# Exploring a nanobody interface with a putative quinol monooxygenase

The target is a putative quinol monooxygenase from Aquipuribacter.

Target sequence: MTDPSTAPAGPSQSVVLVVEFTARPDTVDELRERLLELTRLTRSEDGCLRYDLHTDAHDPLRLVFVEEWATAEAHAAHDRTPWVGSFREHRARLLAEDGLRRLDLARLEP

Starting nanobody: QVQLVESGGGLVQVGGSLRLSCVVSGSIPDSFSTGWYRQAPGKRREMVADILSSGRAFYAGSVKGRFTISRDNAKKTSYLQMNNVKPEDTGVYYCRLITRDGYWGQGTQVTVSS

The predicted pose of the binder on its target:
Amino acid sequence: MTDPSTAPAGPSQSVVLVVEFTARPDTVDELRERLLELTRLTRSEDGCLRYDLHTDAHDPLRLVFVEEWATAEAHAAHDRTPWVGSFREHRARLLAEDGLRRLDLARLEP
Amino acid sequence: QVQLVESGGGLVQVGGSLRLSCVVSGSIPDSFSTGWYRQAPGKRREMVADILSSGRAFYAGSVKGRFTISRDNAKKTSYLQMNNVKPEDTGVYYCRLITRDGYWGQGTQVTVSS
Repeated sequence: MTDPSTAPAGPSQSVVLVVEFTARPDTVDELRERLLELTRLTRSEDGCLRYDLHTDAHDPLRLVFVEEWATAEAHAAHDRTPWVGSFREHRARLLAEDGLRRLDLARLEP
Repeated sequence: QVQLVESGGGLVQVGGSLRLSCVVSGSIPDSFSTGWYRQAPGKRREMVADILSSGRAFYAGSVKGRFTISRDNAKKTSYLQMNNVKPEDTGVYYCRLITRDGYWGQGTQVTVSS
């Protein structure tokens, strides 16, 4: 087996991301419930290491996923599931303008 | 194998009521999330109502206050009660089941006449 420290970055590396949603005041309850449903369905997927929904302690309109996937392939498969597709059908009407932000994280070492 | 069977469609007069049913057969959880969608001729399919696995229900603005979605977990059945129907409610109504796999019924026609 090759030394992992010399392997090129590739799709089998874990994927860590943060997805932020900003609702409107009249839609935040629905967005929260739909994201909680998404959470329940997603946690059963192969390769889902973390899928945790949070609210911003200082902005109740902001809901945040912290996600970790075993591989880029696992995350891509998640992106194609029926429940992600179903959520995306509702997403535009539930979000404030520019209310979606995604951070793809790369770990820094000291 | 999961199957969705809608029923209860038909002709209804403006201001009237109609109840649609969606029976889910096959191996699914005792509670499930379902949605009702509709498509009028020449229009895109649109969401009408959803009931989530939690029991929370959500509605399109055009039907809120007039339609009610409900669920009977023992019968694995979702209902759409349509009250005070309007001509714009005419269309084919589809039941949708959201699980690890997505399923659609074949649709049931609702026609609102004056």

The target site is helical, combining charged residues (Glu30, Glu33, Arg34, Glu37, Glu89) with nonpolar ones (Leu41, Pro82, Trp83). All structures and binding outcomes here are computed, not measured. Numbering runs sequentially along each chain, without an antibody scheme. Each design is compared with the working design, the best so far.

## Glycine in place of Asp50, glutamine in place of Arg96, valine in place of Arg100

Q: What follows from removing three charges across the binder's CDR2 and CDR3 loops?

A: Predicted affinity falls sharply. Originally, Asp50 and Arg96 form salt bridges with target Arg34 and Glu89, respectively, and Arg100 hydrogen-bonds to target Ser44. The mutant cannot be placed reliably, and the three effects are inseparable.

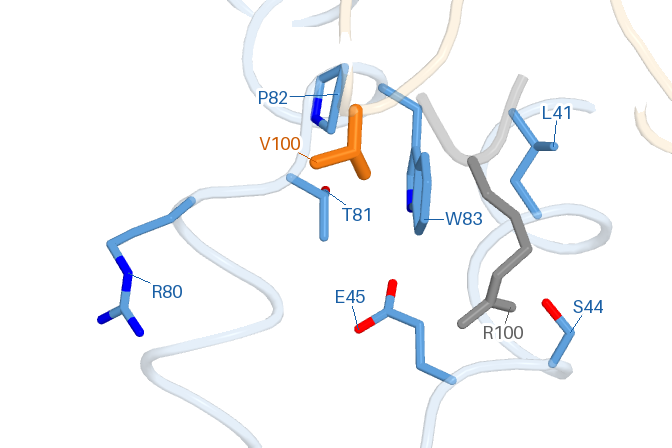
Valine (orange) in place of Arg100 (gray), overlaid on the earlier pose near target Ser44 and Trp83 (blue). Throughout, dashed lines are the polar contacts of just the one model drawn; only those that persist from model to model count as bonds in the text.

## Asparagine in place of Gly102

Q: What does adding a side chain here in CDR3 do?

A: Computed binding goes up. Glycine only grazes target Pro82, whereas asparagine rests against it, probably adding useful contact. The mutation is kept.

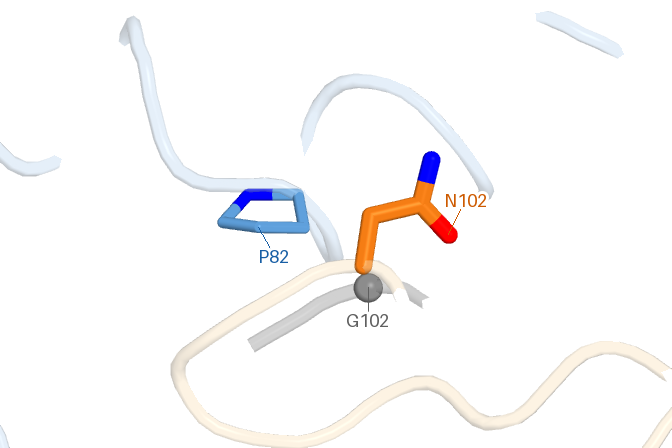
Asparagine in place of Gly102, beside target Pro82.

## Aspartate in place of Asn102

Q: And if that side chain turns acidic?

A: Predicted affinity rises again, and aspartate stays. Both residues lie against target Pro82, so the contacts leave the gain unexplained.

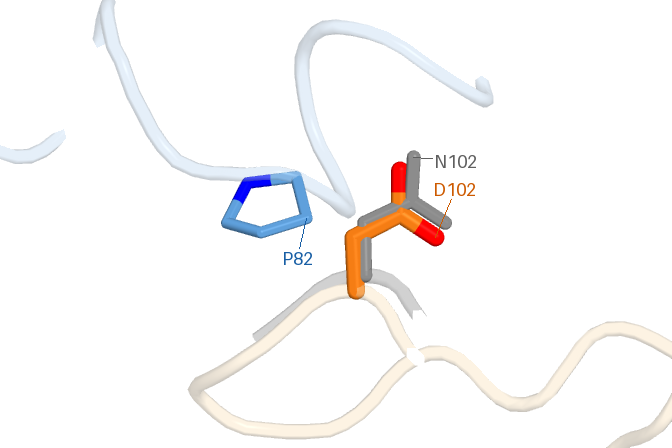
Aspartate in place of Asn102, beside target Pro82.

## Arginine in place of Phe58

Q: How does a positive charge compare with this CDR2 ring?

A: Computed binding goes down steeply. Phenylalanine lies across target Glu30, Glu33 and Arg34; with arginine, no dependable pose emerges. Despite the nearby acids, packing seems to matter more than charge.

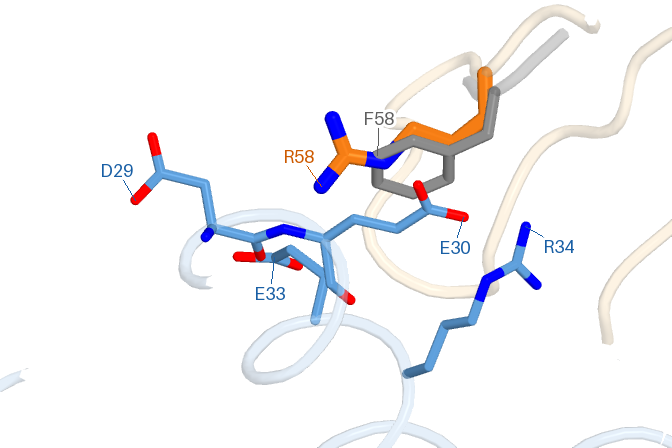
Arginine in place of Phe58, near target Glu30, Glu33 and Arg34.

## Histidine in place of Phe58

Q: What about a different ring?

A: Predicted affinity decreases. Of phenylalanine's three target partners, histidine keeps only Glu30, perhaps because it is smaller and more polar.

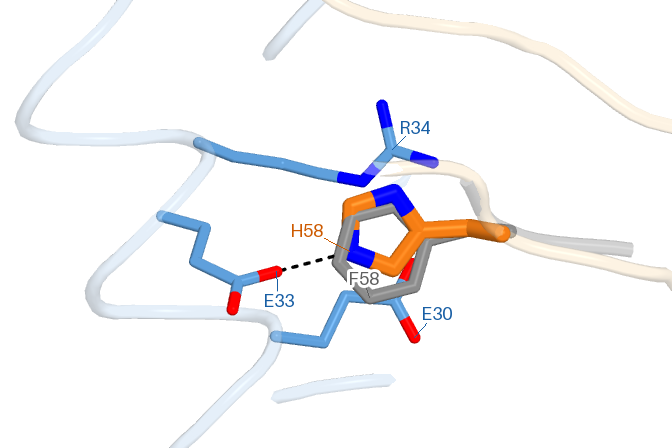
Histidine in place of Phe58, near target Glu30, Glu33 and Arg34.

## Asparagine in place of Asp50

Q: What happens when this CDR2 acid becomes an amide?

A: The mutation is predicted to destabilize the complex greatly, leaving the pose uncertain. Asparagine is similar in size but uncharged, which points to the salt bridge with target Arg34 as important.

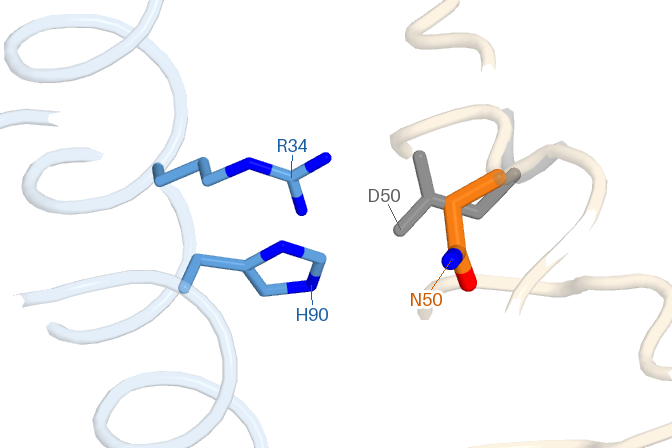
Asparagine in place of Asp50, overlaid on the earlier pose near target Arg34 and His90.

## Lysine in place of Arg100

Q: How do two basic residues compare in CDR3?

A: Computed binding is essentially unchanged. Either long side chain can lean on target Trp83. The working design keeps arginine.

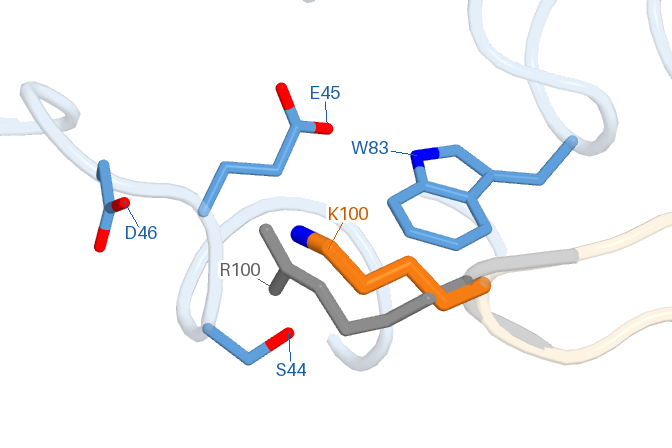
Lysine in place of Arg100, near target Ser44 and Trp83.

## Glycine in place of Arg56

Q: What does deleting this CDR2 side chain do?

A: It is expected to reduce affinity. Arginine packs against target Glu33 and pairs with its charge, while glycine makes no lasting contact.

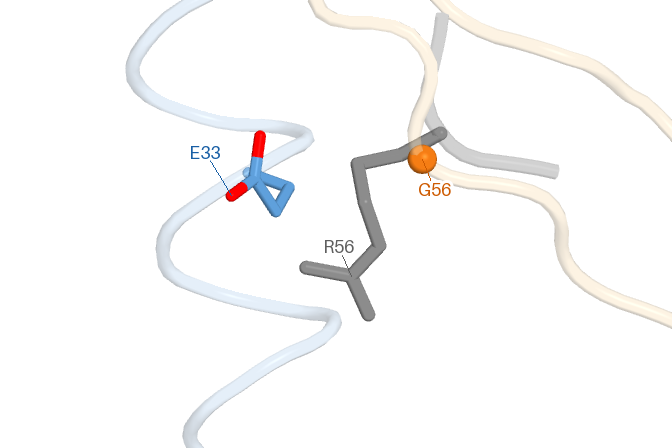
Glycine in place of Arg56, near target Glu33.

## Isoleucine in place of Ser31, leucine in place of Phe32

Q: How do two aliphatic residues fare in CDR1?

A: Predicted affinity increases, and both join the working design. Neither original residue touches the target steadily. Now Leu32 nestles against target Glu37, Leu41 and Trp83, plausibly burying nonpolar surface, while Ile31 brushes the first two. The pair shares the credit, although Ser53 loses a backbone hydrogen bond to target Glu37 and Ile98 leaves target Trp83.

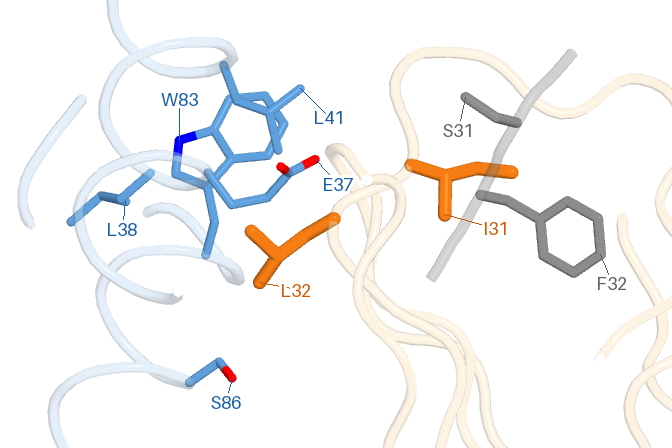
Isoleucine in place of Ser31 and leucine in place of Phe32, near target Leu41 and Trp83, with the old binder overlaid on the new pose.

## Lysine in place of Arg100, glycine in place of Asp101

Q: What if lysine comes with a neighboring glycine?

A: Computed binding goes down. Lysine still meets target Trp83 but lacks the hydrogen bond arginine now makes to target Ser44. Binder position 101 skims target Pro82 either way. The lost bond or a looser loop could be responsible.

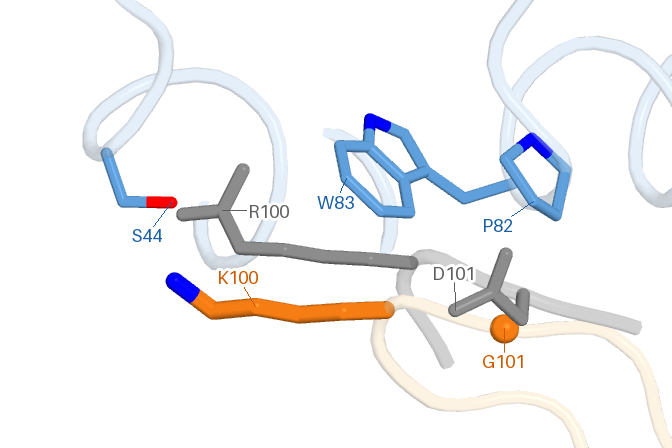
Lysine in place of Arg100 and glycine in place of Asp101, near target Ser44, Pro82 and Trp83.

## Leucine in place of both Phe58 and Asp101

Q: What do leucines do in CDR2 and CDR3?

A: Predicted affinity falls a long way. Position 58 shifts from target Glu30 and Glu33 to Glu33 and Arg34, while position 101 stays peripheral. Binder Leu32, Leu52 and Arg100 each lose a packing contact, apparently outweighing new hydrogen bonds elsewhere.

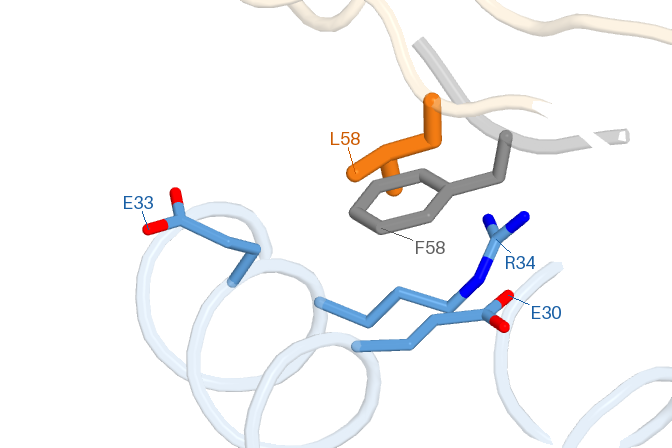
Leucine in place of Phe58, near target Glu30, Glu33 and Arg34.

## Tyrosine in place of Asp30, aspartate in place of Leu32, arginine in place of Ser54

Q: What comes of rearranging charges across CDR1 and CDR2?

A: This is expected to reduce affinity. Arg54 gains a salt bridge to target Glu33, but binder positions 30 and 32, both formerly against target Trp83, disengage. Aspartate probably suits leucine's nonpolar surroundings poorly.

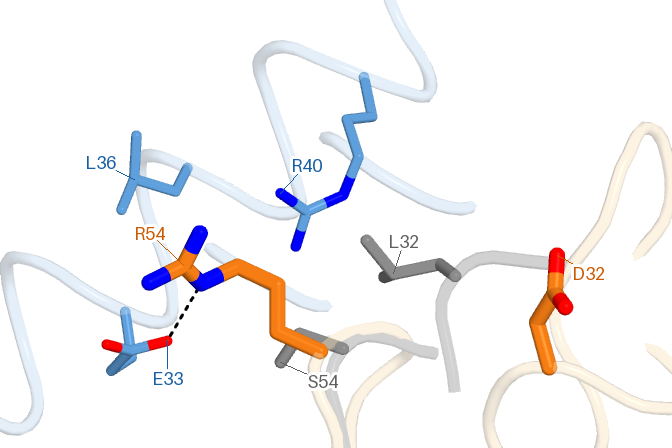
Aspartate in place of Leu32 and arginine in place of Ser54, with target Glu33, Leu36 and Arg40 and the old binder overlaid on the new pose.

## Methionine in place of Leu32, asparagine in place of Asp50

Q: How does a flexible CDR1 residue combine with the CDR2 amide?

A: Computed binding goes down sharply, with no trustworthy pose. Losing the salt bridge to target Arg34 could suffice, as asparagine alone behaves similarly, so methionine's effect is unknown.

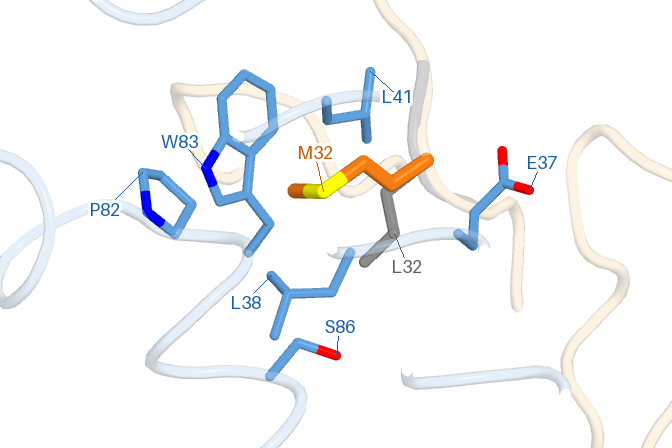
Methionine in place of Leu32, overlaid on the earlier pose near target Glu37, Leu41 and Trp83.

## Proline in place of Ser53, tyrosine in place of Arg100

Q: What happens when rings enter CDR2 and CDR3?

A: Predicted affinity decreases greatly. Proline touches target Glu37 without serine's hydrogen bond. Tyrosine contacts target Glu45, Thr81 and Trp83 but gives up the bond to target Ser44. The added packing apparently cannot compensate.

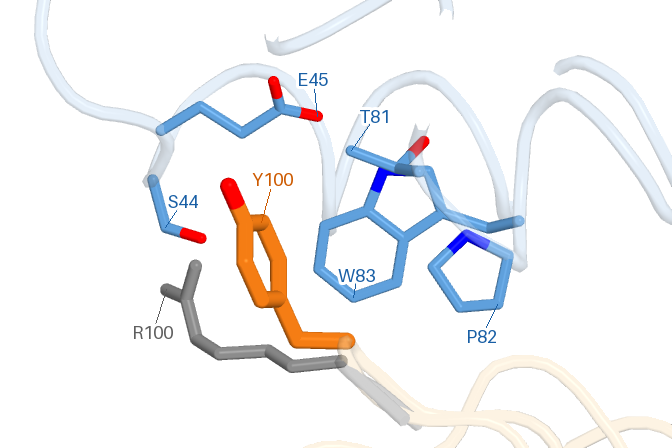
Tyrosine in place of Arg100, near target Glu45, Thr81 and Trp83.

## Lysine in place of Arg56, serine in place of Thr99, glutamine in place of Asp101

Q: What do three polar swaps in CDR2 and CDR3 yield?

A: Together they are predicted to stabilize the complex, and all carry forward. Lysine preserves the salt bridge to target Glu33, and the other two remain marginal near target Pro82. Binder Phe58 regains target Arg34, but binder Ser53 and Asp102 each lose a contact, so the cause is unclear.

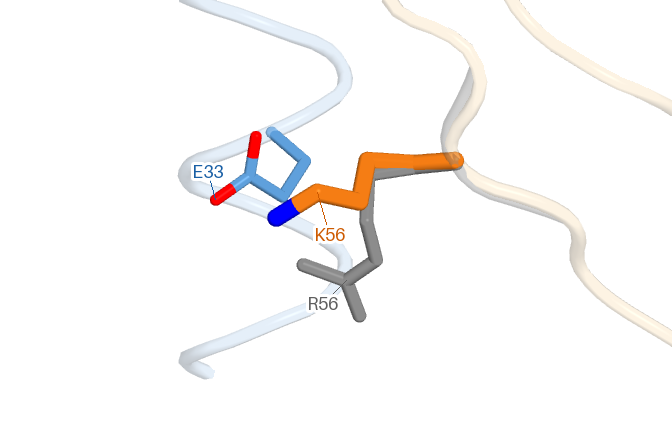
Lysine in place of Arg56, beside target Glu33.

## Asparagine in place of both Asp30 and Phe58, serine in place of Leu32

Q: How do small, neutral, polar residues fare here?

A: Predicted affinity falls steeply. Ser32 retains only target Leu41, Asn58 retains only target Glu30, and Asn30 hardly reaches target Trp83. New hydrogen bonds from binder Ser53 seem insufficient to replace that packing.

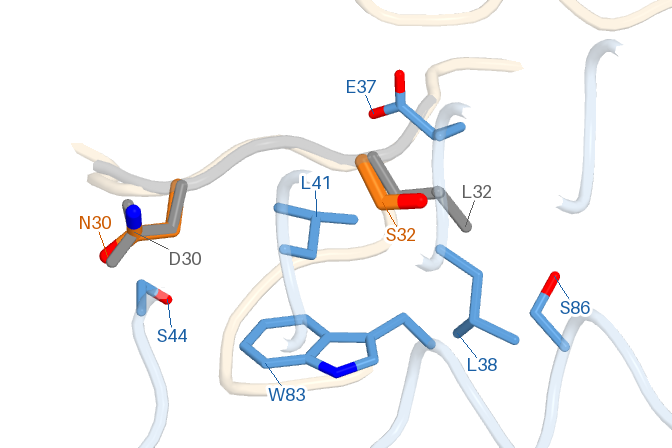
Serine in place of Leu32 and asparagine in place of Asp30, near target Leu41 and Trp83.

## Tyrosine in place of Leu32, lysine in place of Phe58, alanine in place of Ser99

Q: What results from mutating all three loops?

A: The combination is expected to reduce affinity greatly. Tyr32 loses leucine's hold on target Leu41 and Trp83, Lys58 lacks the contact with target Arg34, and position 99 remains peripheral. Either loss could contribute.

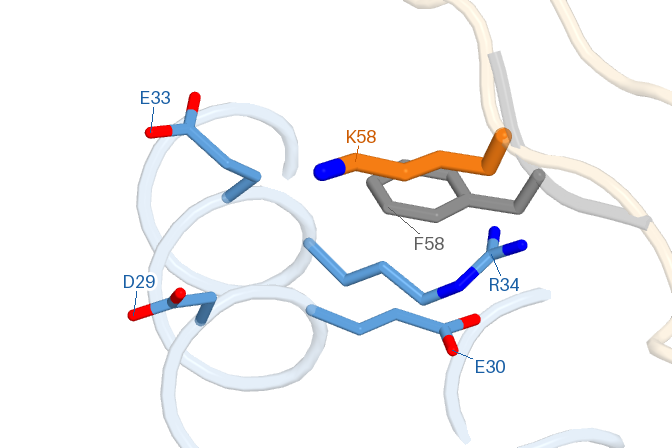
Lysine in place of Phe58, near target Glu30, Glu33 and Arg34.

## Phenylalanine in place of Leu32

Q: What if the original ring returns beside binder Ile31?

A: Computed binding goes down. Phenylalanine merely grazes target Glu37 and misses target Leu41 and Trp83. This isolates a benefit of leucine, whose smaller, branched shape probably fits better.

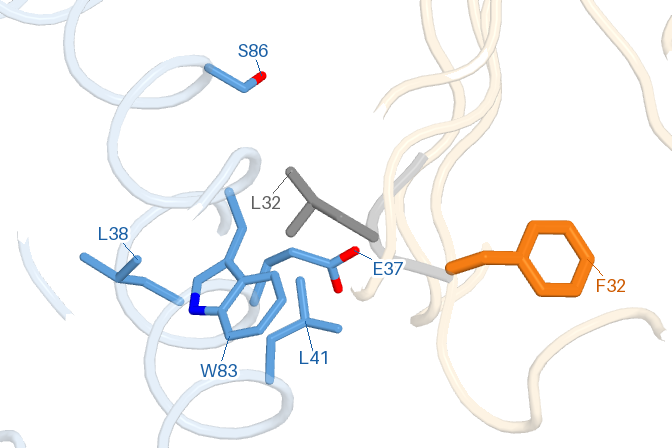
Phenylalanine in place of Leu32, near target Glu37, Leu41 and Trp83.

## What this target wants from a binder

The best design has isoleucine in place of Ser31, leucine in place of Phe32, lysine in place of Arg56, serine in place of Thr99, glutamine in place of Asp101 and aspartate in place of Gly102. Its predicted affinity is far above the starting nanobody's, and its interface is modelled confidently.

Final sequence: QVQLVESGGGLVQVGGSLRLSCVVSGSIPDILSTGWYRQAPGKRREMVADILSSGKAFYAGSVKGRFTISRDNAKKTSYLQMNNVKPEDTGVYYCRLISRQDYWGQGTQVTVSS

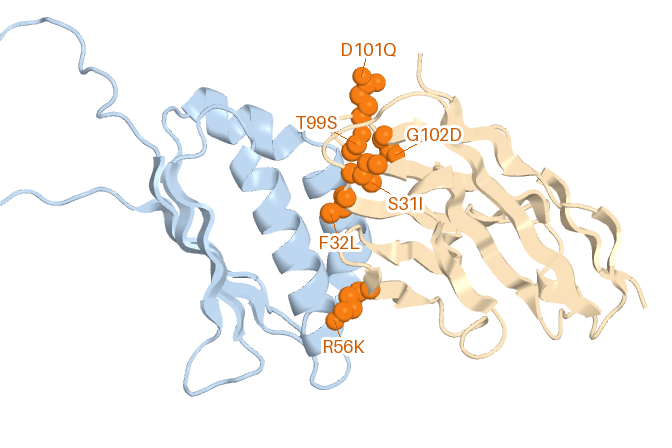
The final complex, with the target pale blue, the binder pale orange and mutated side chains as orange spheres.

The predictions favor two nonpolar anchors on the binder: leucine at 32, against target Leu41 and Trp83, and phenylalanine at 58, across target Glu30, Glu33 and Arg34. They also favor an acid at 50 for target Arg34, a base at 56 for target Glu33 and, for unclear reasons, aspartate at 102. Binder Arg100 meets target Ser44 and Trp83, with lysine comparable when tried alone. Binder Leu52 adds packing and Arg96 pairs with target Glu89, though neither is tested separately.

The predictions argue against neutralizing Asp50, replacing Phe58, removing the side chain at 56 or putting an aromatic ring at 32. Small polar residues at 32 and proline at 53 also look unfavorable, though they appear only alongside other mutations.